The target was a bacterial BFN domain-containing protein, possibly represented here by just one of its domains. Its site combined strand and loop residues with helices, including an acidic, phenylalanine-rich stretch near the C-terminus. The binder was an 87-residue minibinder of three helices.

Target sequence: MIPVLIAGLAVDTRSQPVVILKPLDDEVGRGRILPIWIGGLEAAAIVAGLNEVSPPRPLTLDLMRDVIQSLDAEVERIEVTRLEEGTFFAEITLDTPGGERVLDARPSDAIGLSLRTGTTIWVAEEVLDRAGIVMEQDVDEEAEVAAFSEFLEHVDPEDFQG

Starting binder sequence: RSRRRRLFRRLIRLAIRYIRVLFRRAERDPGLWEEFRRELEAVSDYVELAFRLYLRGAGRDPAERRFAEEQYEVFMDVVEELLERAR

The two are predicted to dock like this:
Amino acid sequence: MIPVLIAGLAVDTRSQPVVILKPLDDEVGRGRILPIWIGGLEAAAIVAGLNEVSPPRPLTLDLMRDVIQSLDAEVERIEVTRLEEGTFFAEITLDTPGGERVLDARPSDAIGLSLRTGTTIWVAEEVLDRAGIVMEQDVDEEAEVAAFSEFLEHVDPEDFQG
Amino acid sequence: RSRRRRLFRRLIRLAIRYIRVLFRRAERDPGLWEEFRRELEAVSDYVELAFRLYLRGAGRDPAERRFAEEQYEVFMDVVEELLERAR
Repeated sequence: MIPVLIAGLAVDTRSQPVVILKPLDDEVGRGRILPIWIGGLEAAAIVAGLNEVSPPRPLTLDLMRDVIQSLDAEVERIEVTRLEEGTFFAEITLDTPGGERVLDARPSDAIGLSLRTGTTIWVAEEVLDRAGIVMEQDVDEEAEVAAFSEFLEHVDPEDFQG
Repeated sequence: RSRRRRLFRRLIRLAIRYIRVLFRRAERDPGLWEEFRRELEAVSDYVELAFRLYLRGAGRDPAERRFAEEQYEVFMDVVEELLERAR
């Protein structure tokens, strides 16, 4: 299992939304990204999560998070586990008072939920191997060094404690 | 909660990228290996401090602790890889 970030949303040549997952460590991912085609409503939910929008009334995924919390449960893991005949499958693992629960989910819903819970998304290596796309990227070493230095200059270690 | 997670995840991502840049530079210029080792230690010390502070804020919250431990392990796996390759 490889930890990934949501790199963003794009549209293909037919204006269909695509969510882009990118490995946390580019070298472990061997420079690959994972494109997952999703629906328009699902894309809107992911956009809302990326922008941390707090609507006056909870959207479906916000309500789902609230229901999970109201039952004293937590979203433990989110995994994109397999690709079968062009369909991606995800699992949501809950840590509940009654024990661990594993739910089957569309990747779009699991990803949208992850944005509301802060849960790390994992991708099976075989999914990345089969559906991943090598993205040629020029590494700007000076920019990467500067990004880390700037982060350290503007972050107080106490911010990690809360 | 999610704000702290994003901050820690960003630290881990940037720290990994930084130490991999330093490693690649040392591969190209062997005179940089001593500097690489000092910087790797300094970065690792900072990440460990951030991890300890995160755990303090998490208290006994198992989801928060699991998140931080997973992120820290990803970073430490890279550190271990780079140290082995630097031999």

Binding was never measured; every structure and outcome here came from computational prediction. Each candidate was made from and compared with the baseline, the best design up to that point.

## Candidate 1: position 63

The edit p.Ala63Val left predicted binding essentially unchanged. In the binder's third helix, alanine and valine both rested against target Glu74, so the added bulk found no new partner. The starting design remained the baseline.

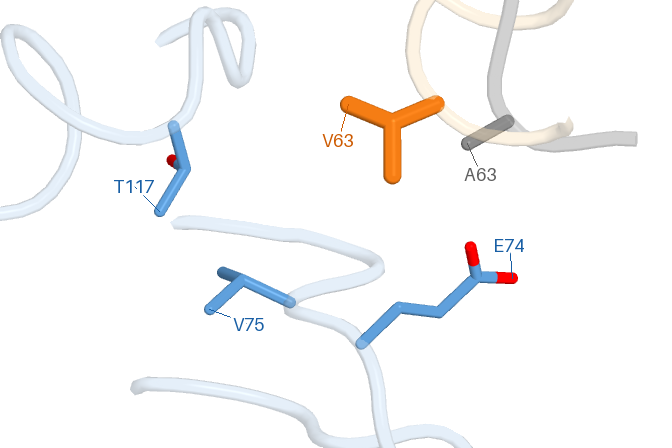
The p.Ala63Val edit near target Glu74, Val75 and Thr117, with the old side chain gray, the new one orange and target residues blue. Throughout, dashed lines are the polar contacts of just the one model drawn; the discussion ignores those that don't recur across predictions.

## Candidate 2: position 49

With p.Leu49Glu, the modelled interaction stayed about as strong. The leucine, in the second helix, had only grazed target Pro157, and glutamate made no lasting contact. This peripheral position apparently tolerated a charge, but the edit was not kept.

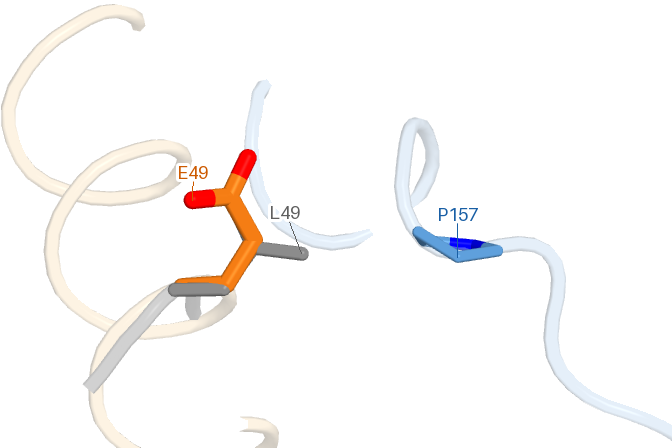
The p.Leu49Glu edit beside target Pro157.

## Candidate 3: positions 43 and 63

The pair p.Val43Thr/p.Ala63Val scored level with the baseline. Threonine, similar in shape to valine, preserved the second helix's contact with target Phe148, while binder Val63 again met target Glu74. Neither edit was carried forward.

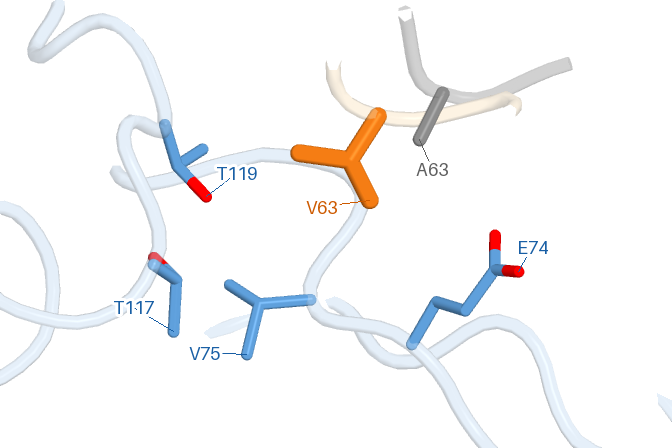
The p.Ala63Val edit with target Glu74, Val75, Thr117 and Thr119.

## Candidate 4: position 54

Predicted binding was much the same after p.Tyr54Phe. Either ring in the second helix merely brushed target Phe160 and Gln161, suggesting that the tyrosine hydroxyl contributed little. The baseline stood.

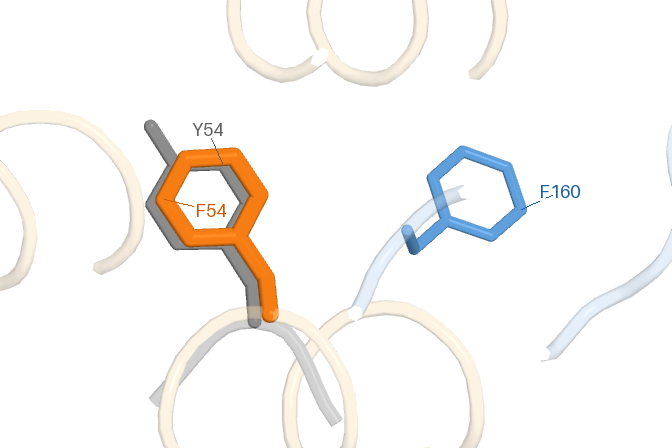
The p.Tyr54Phe edit near target Phe160.

## Candidate 5: positions 9 and 13

The double edit p.Arg9Leu/p.Arg13Glu was predicted to strengthen binding. In the first helix, Arg9 had hydrogen-bonded to the backbone of target Gly118; leucine instead lay against the hydrophobic target residues Leu5 and Leu24. Binder Arg13 had touched target Leu5 while sitting close to the like charge of target Lys22. Glutamate kept the contact and removed that pairing.

Better nonpolar packing and relief of repulsion were both plausible causes, but neither edit was tested alone. The two together entered the baseline.

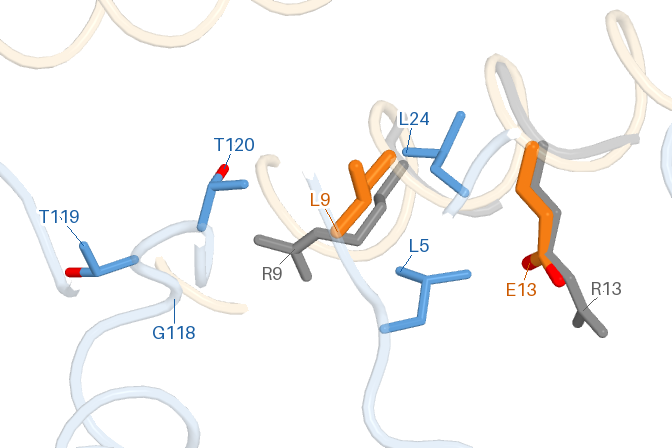
The p.Arg9Leu/p.Arg13Glu edits among target Leu5, Leu24, Gly118, Thr119 and Thr120.

## Candidate 6: position 2

The modelled interaction got stronger with p.Ser2Val. At the start of the first helix, serine had only skimmed target residues Leu115 to Gly118. Valine settled against Thr117 and Gly118, and binder Arg6 gained a hydrogen bond to the backbone of target Gly49. The branched, nonpolar side chain probably fitted this surface more closely. The edit was retained.

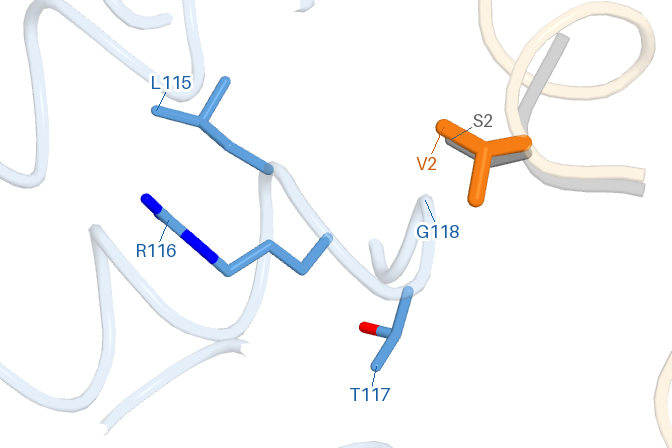
The p.Ser2Val edit against target Leu115, Arg116, Thr117 and Gly118.

## Candidate 7: position 71

The candidate carrying p.Gln71Leu scored above the baseline and replaced it. Glutamine in the third helix had hydrogen-bonded to target Thr120, whereas leucine made only glancing contact with target Leu24 and Thr120, so the local contacts did not explain the gain.

Changes elsewhere may have contributed. Binder Glu70 gained contact with target Trp122, and binder Arg5 moved its backbone hydrogen bond from target Gly118 to Thr117. However, binder Val2 lost contact with Gly118, and binder Arg6 lost its bond to target Gly49.

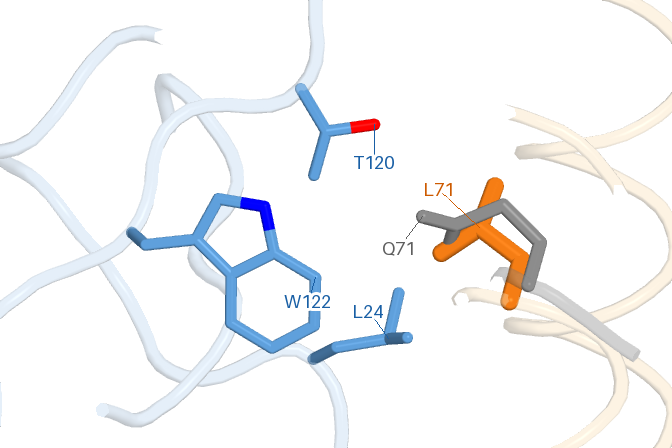
The p.Gln71Leu edit near target Leu24, Thr120 and Trp122.

## Candidate 8: position 5

Predicted binding was sharply reduced by p.Arg5Leu. From the first helix, arginine had lain against target Gly118 and hydrogen-bonded to target Thr119 and the backbone of Thr117. Leucine, whose side chain cannot donate hydrogen bonds, hardly reached Gly118. Losing this polar anchor was the likely cause, and arginine was kept.

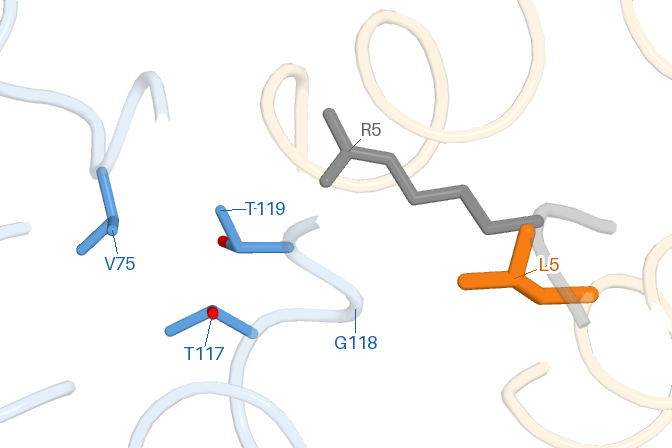
The p.Arg5Leu edit with target Val75, Thr117, Gly118 and Thr119.

## Candidate 9: position 13

The edit p.Glu13Ile scored below the baseline. Isoleucine touched target Leu5 and Leu24, just as glutamate had, but binder Leu9 lost its contact with target Leu5. The branched side chain may have disturbed its neighbour, or a negative charge may have better suited the surroundings of target Lys22, although no salt bridge was seen. Glutamate stayed.

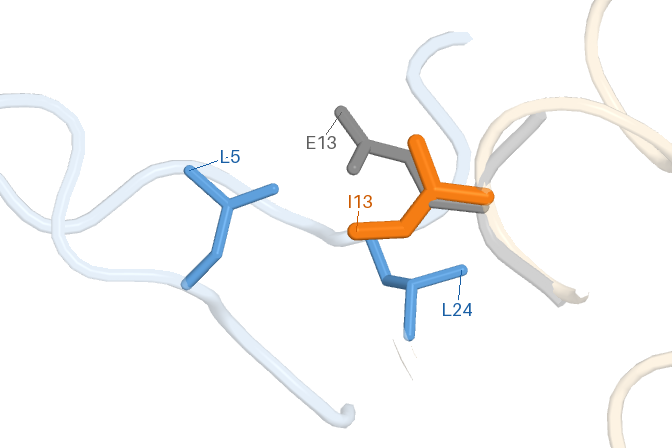
The p.Glu13Ile edit beside target Leu5 and Leu24.

## Candidate 10: position 46

Introducing p.Tyr46Trp made no appreciable difference to predicted binding. Both aromatic residues, projecting from the second helix, met target Leu152, Pro157 and Phe160. The hydrophobic patch accommodated the larger ring without evident benefit, and tyrosine was retained.

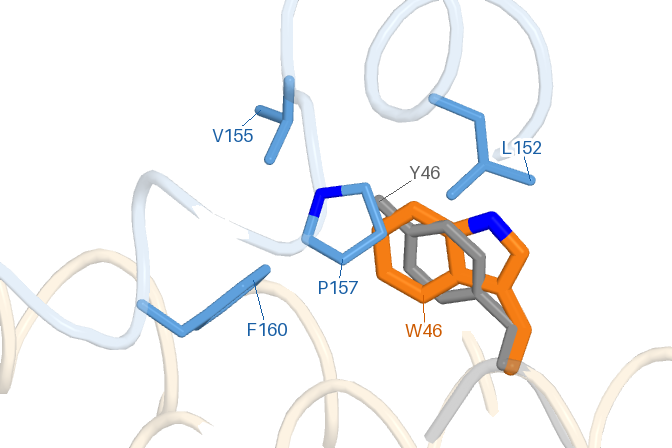
The p.Tyr46Trp edit among target Leu152, Val155, Pro157 and Phe160.

## Candidate 11: position 53

After p.Leu53Asn, the design scored about even with the baseline. Asparagine preserved this second-helix position's contacts with target Pro157 and Gln161 and added a hydrogen bond to the Pro157 backbone. Meanwhile, binder Tyr46 lost contact with target Phe160 but bonded to the backbone of target Val155. Gains and losses may have cancelled, and the edit was set aside.

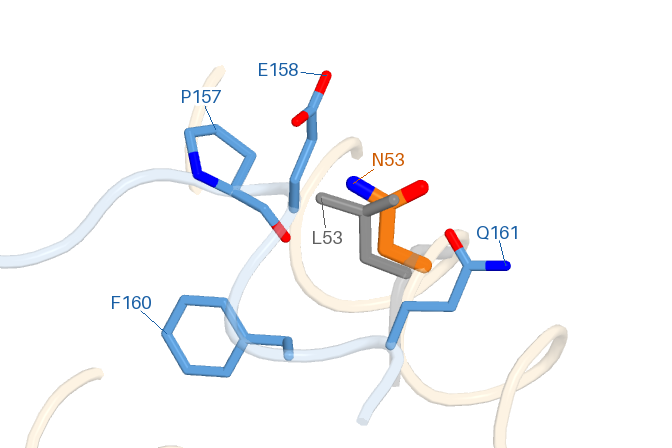
The p.Leu53Asn edit near target Pro157, Glu158, Phe160 and Gln161.

## Candidate 12: position 11

The modelled interaction became much weaker with p.Leu11Lys. Leucine in the first helix had nestled against target Phe151 and Phe160. Lysine still reached both, but placing a charge in this hydrophobic environment was probably costly. Nearby, binder Arg4, Leu7 and Arg10 lost contact with target Gln161, Val155 and Phe151, respectively. The baseline kept its leucine.

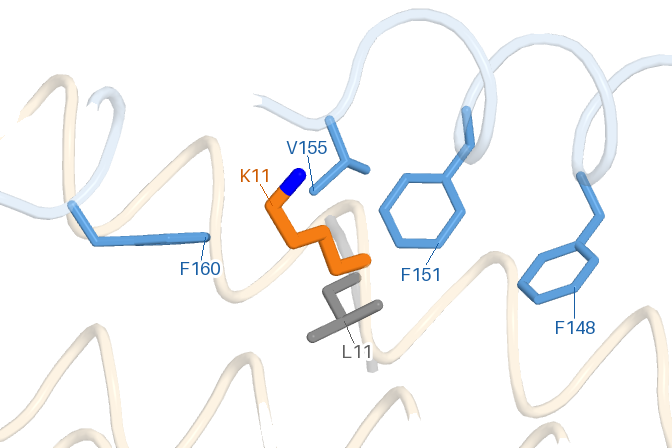
The p.Leu11Lys edit among target Phe148, Phe151, Val155 and Phe160.

## Candidate 13: position 70

The edit p.Glu70Phe was predicted to weaken binding greatly and was discarded. Glutamate in the third helix had rested on target Trp122. Although two aromatic rings can stack, phenylalanine found no stable partner on the target, and binder Arg5 lost its bond to the backbone of target Thr117. The rigid ring may have been unable to occupy the space used by the flexible glutamate.

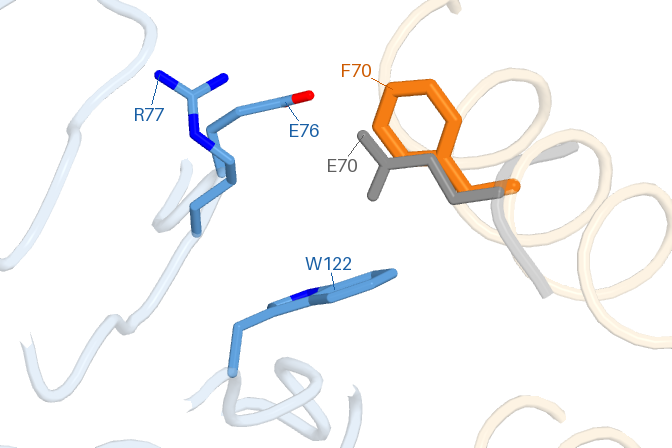
The p.Glu70Phe edit near target Glu76, Arg77 and Trp122.

## Candidate 14: position 20

With p.Arg20Ser, the candidate scored far below the baseline. The first-helix arginine had lain against target Asp25 and Glu27 and formed salt bridges with both; short, uncharged serine held neither. Binder Ile16 also lost contact with Asp25, and binder Arg24 lost its salt bridge to target Glu141. This acidic patch appeared to need a long, positive side chain, and Arg20 remained.

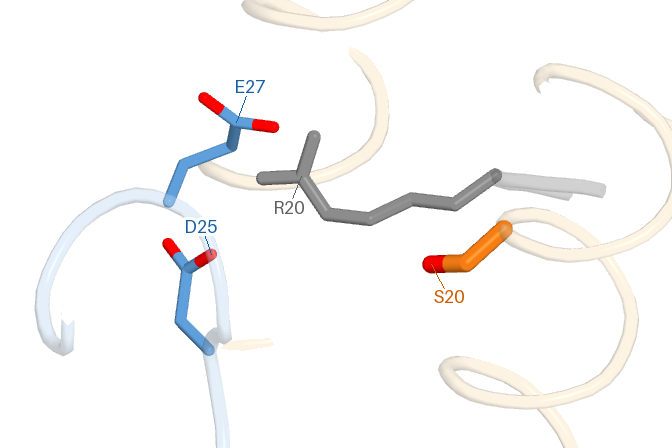
The p.Arg20Ser edit facing target Asp25 and Glu27.

## Candidate 15: position 1

The charge reversal p.Arg1Glu had little effect on predicted binding. Arginine at the binder's N-terminus had formed a salt bridge with target Glu74, while glutamate made no persistent contact. A bridge from a presumably mobile chain end seemed to be worth little. The edit was not adopted.

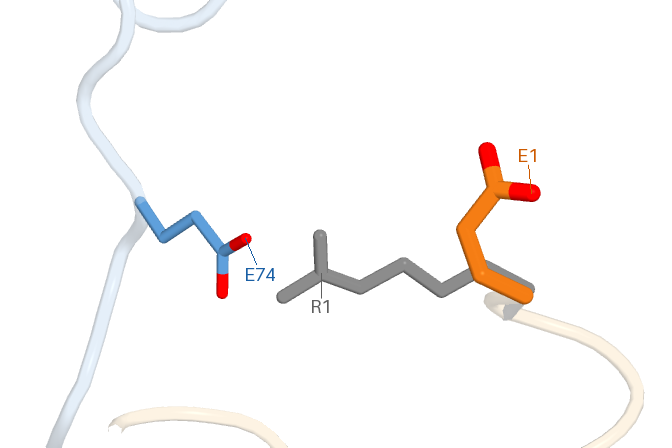
The p.Arg1Glu edit near target Glu74.

## Candidate 16: position 5

Predicted binding was greatly reduced with p.Arg5Ile. Isoleucine maintained the contact with target Gly118 but lost arginine's hydrogen bonds to target Thr117 and Thr119. Together with the leucine result, this suggested that nonpolar contact could not replace those bonds. The baseline was left as it was.

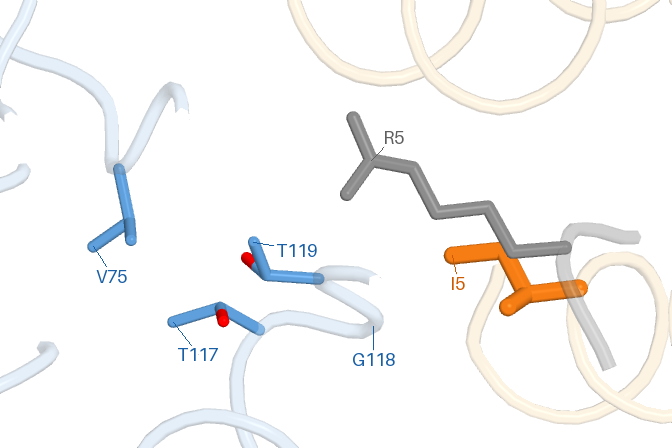
The p.Arg5Ile edit with target Val75, Thr117, Gly118 and Thr119.

## The resulting design

The best design overall was candidate 7, carrying p.Ser2Val/p.Arg9Leu/p.Arg13Glu/p.Gln71Leu. Its predicted binding was far better than that of the starting design, and its interface was modelled with confidence.

Final binder sequence: RVRRRRLFLRLIELAIRYIRVLFRRAERDPGLWEEFRRELEAVSDYVELAFRLYLRGAGRDPAERRFAEELYEVFMDVVEELLERAR

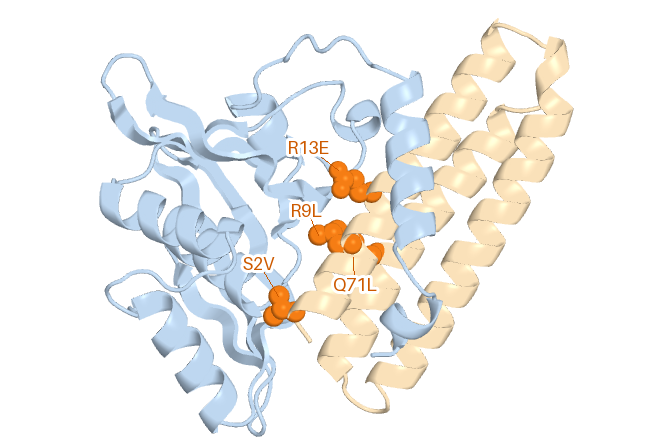
The final complex, with the target pale blue, the binder pale orange and the side chains that differ from the start shown as orange spheres.

## What the predictions favored

The predictions favored a first helix that matched each patch it crossed. Binder position 5 needed a long hydrogen-bond donor, arginine, for target Thr117 and Thr119. Position 11 needed a hydrophobic residue against target Phe151 and Phe160, and position 20 a long, positive one for target Asp25 and Glu27. Binder Leu7, Phe8, Leu14 and Tyr18 extended the hydrophobic face, and Arg24, Arg25 and Arg28 paired with target Glu141, although none of these was varied.

Valine was preferred to serine at binder position 2, and leucine at 9 with glutamate at 13 was favored as a pair. In the third helix, the models preferred glutamate at 70, beside target Trp122, and leucine at 71. The edits tried at binder positions 1, 43, 46, 49, 53, 54 and 63 made little difference.

The choices to avoid, according to the predictions, were an aliphatic side chain at binder position 5, a positive charge at 11, isoleucine at 13, a short, neutral residue at 20 and phenylalanine at 70.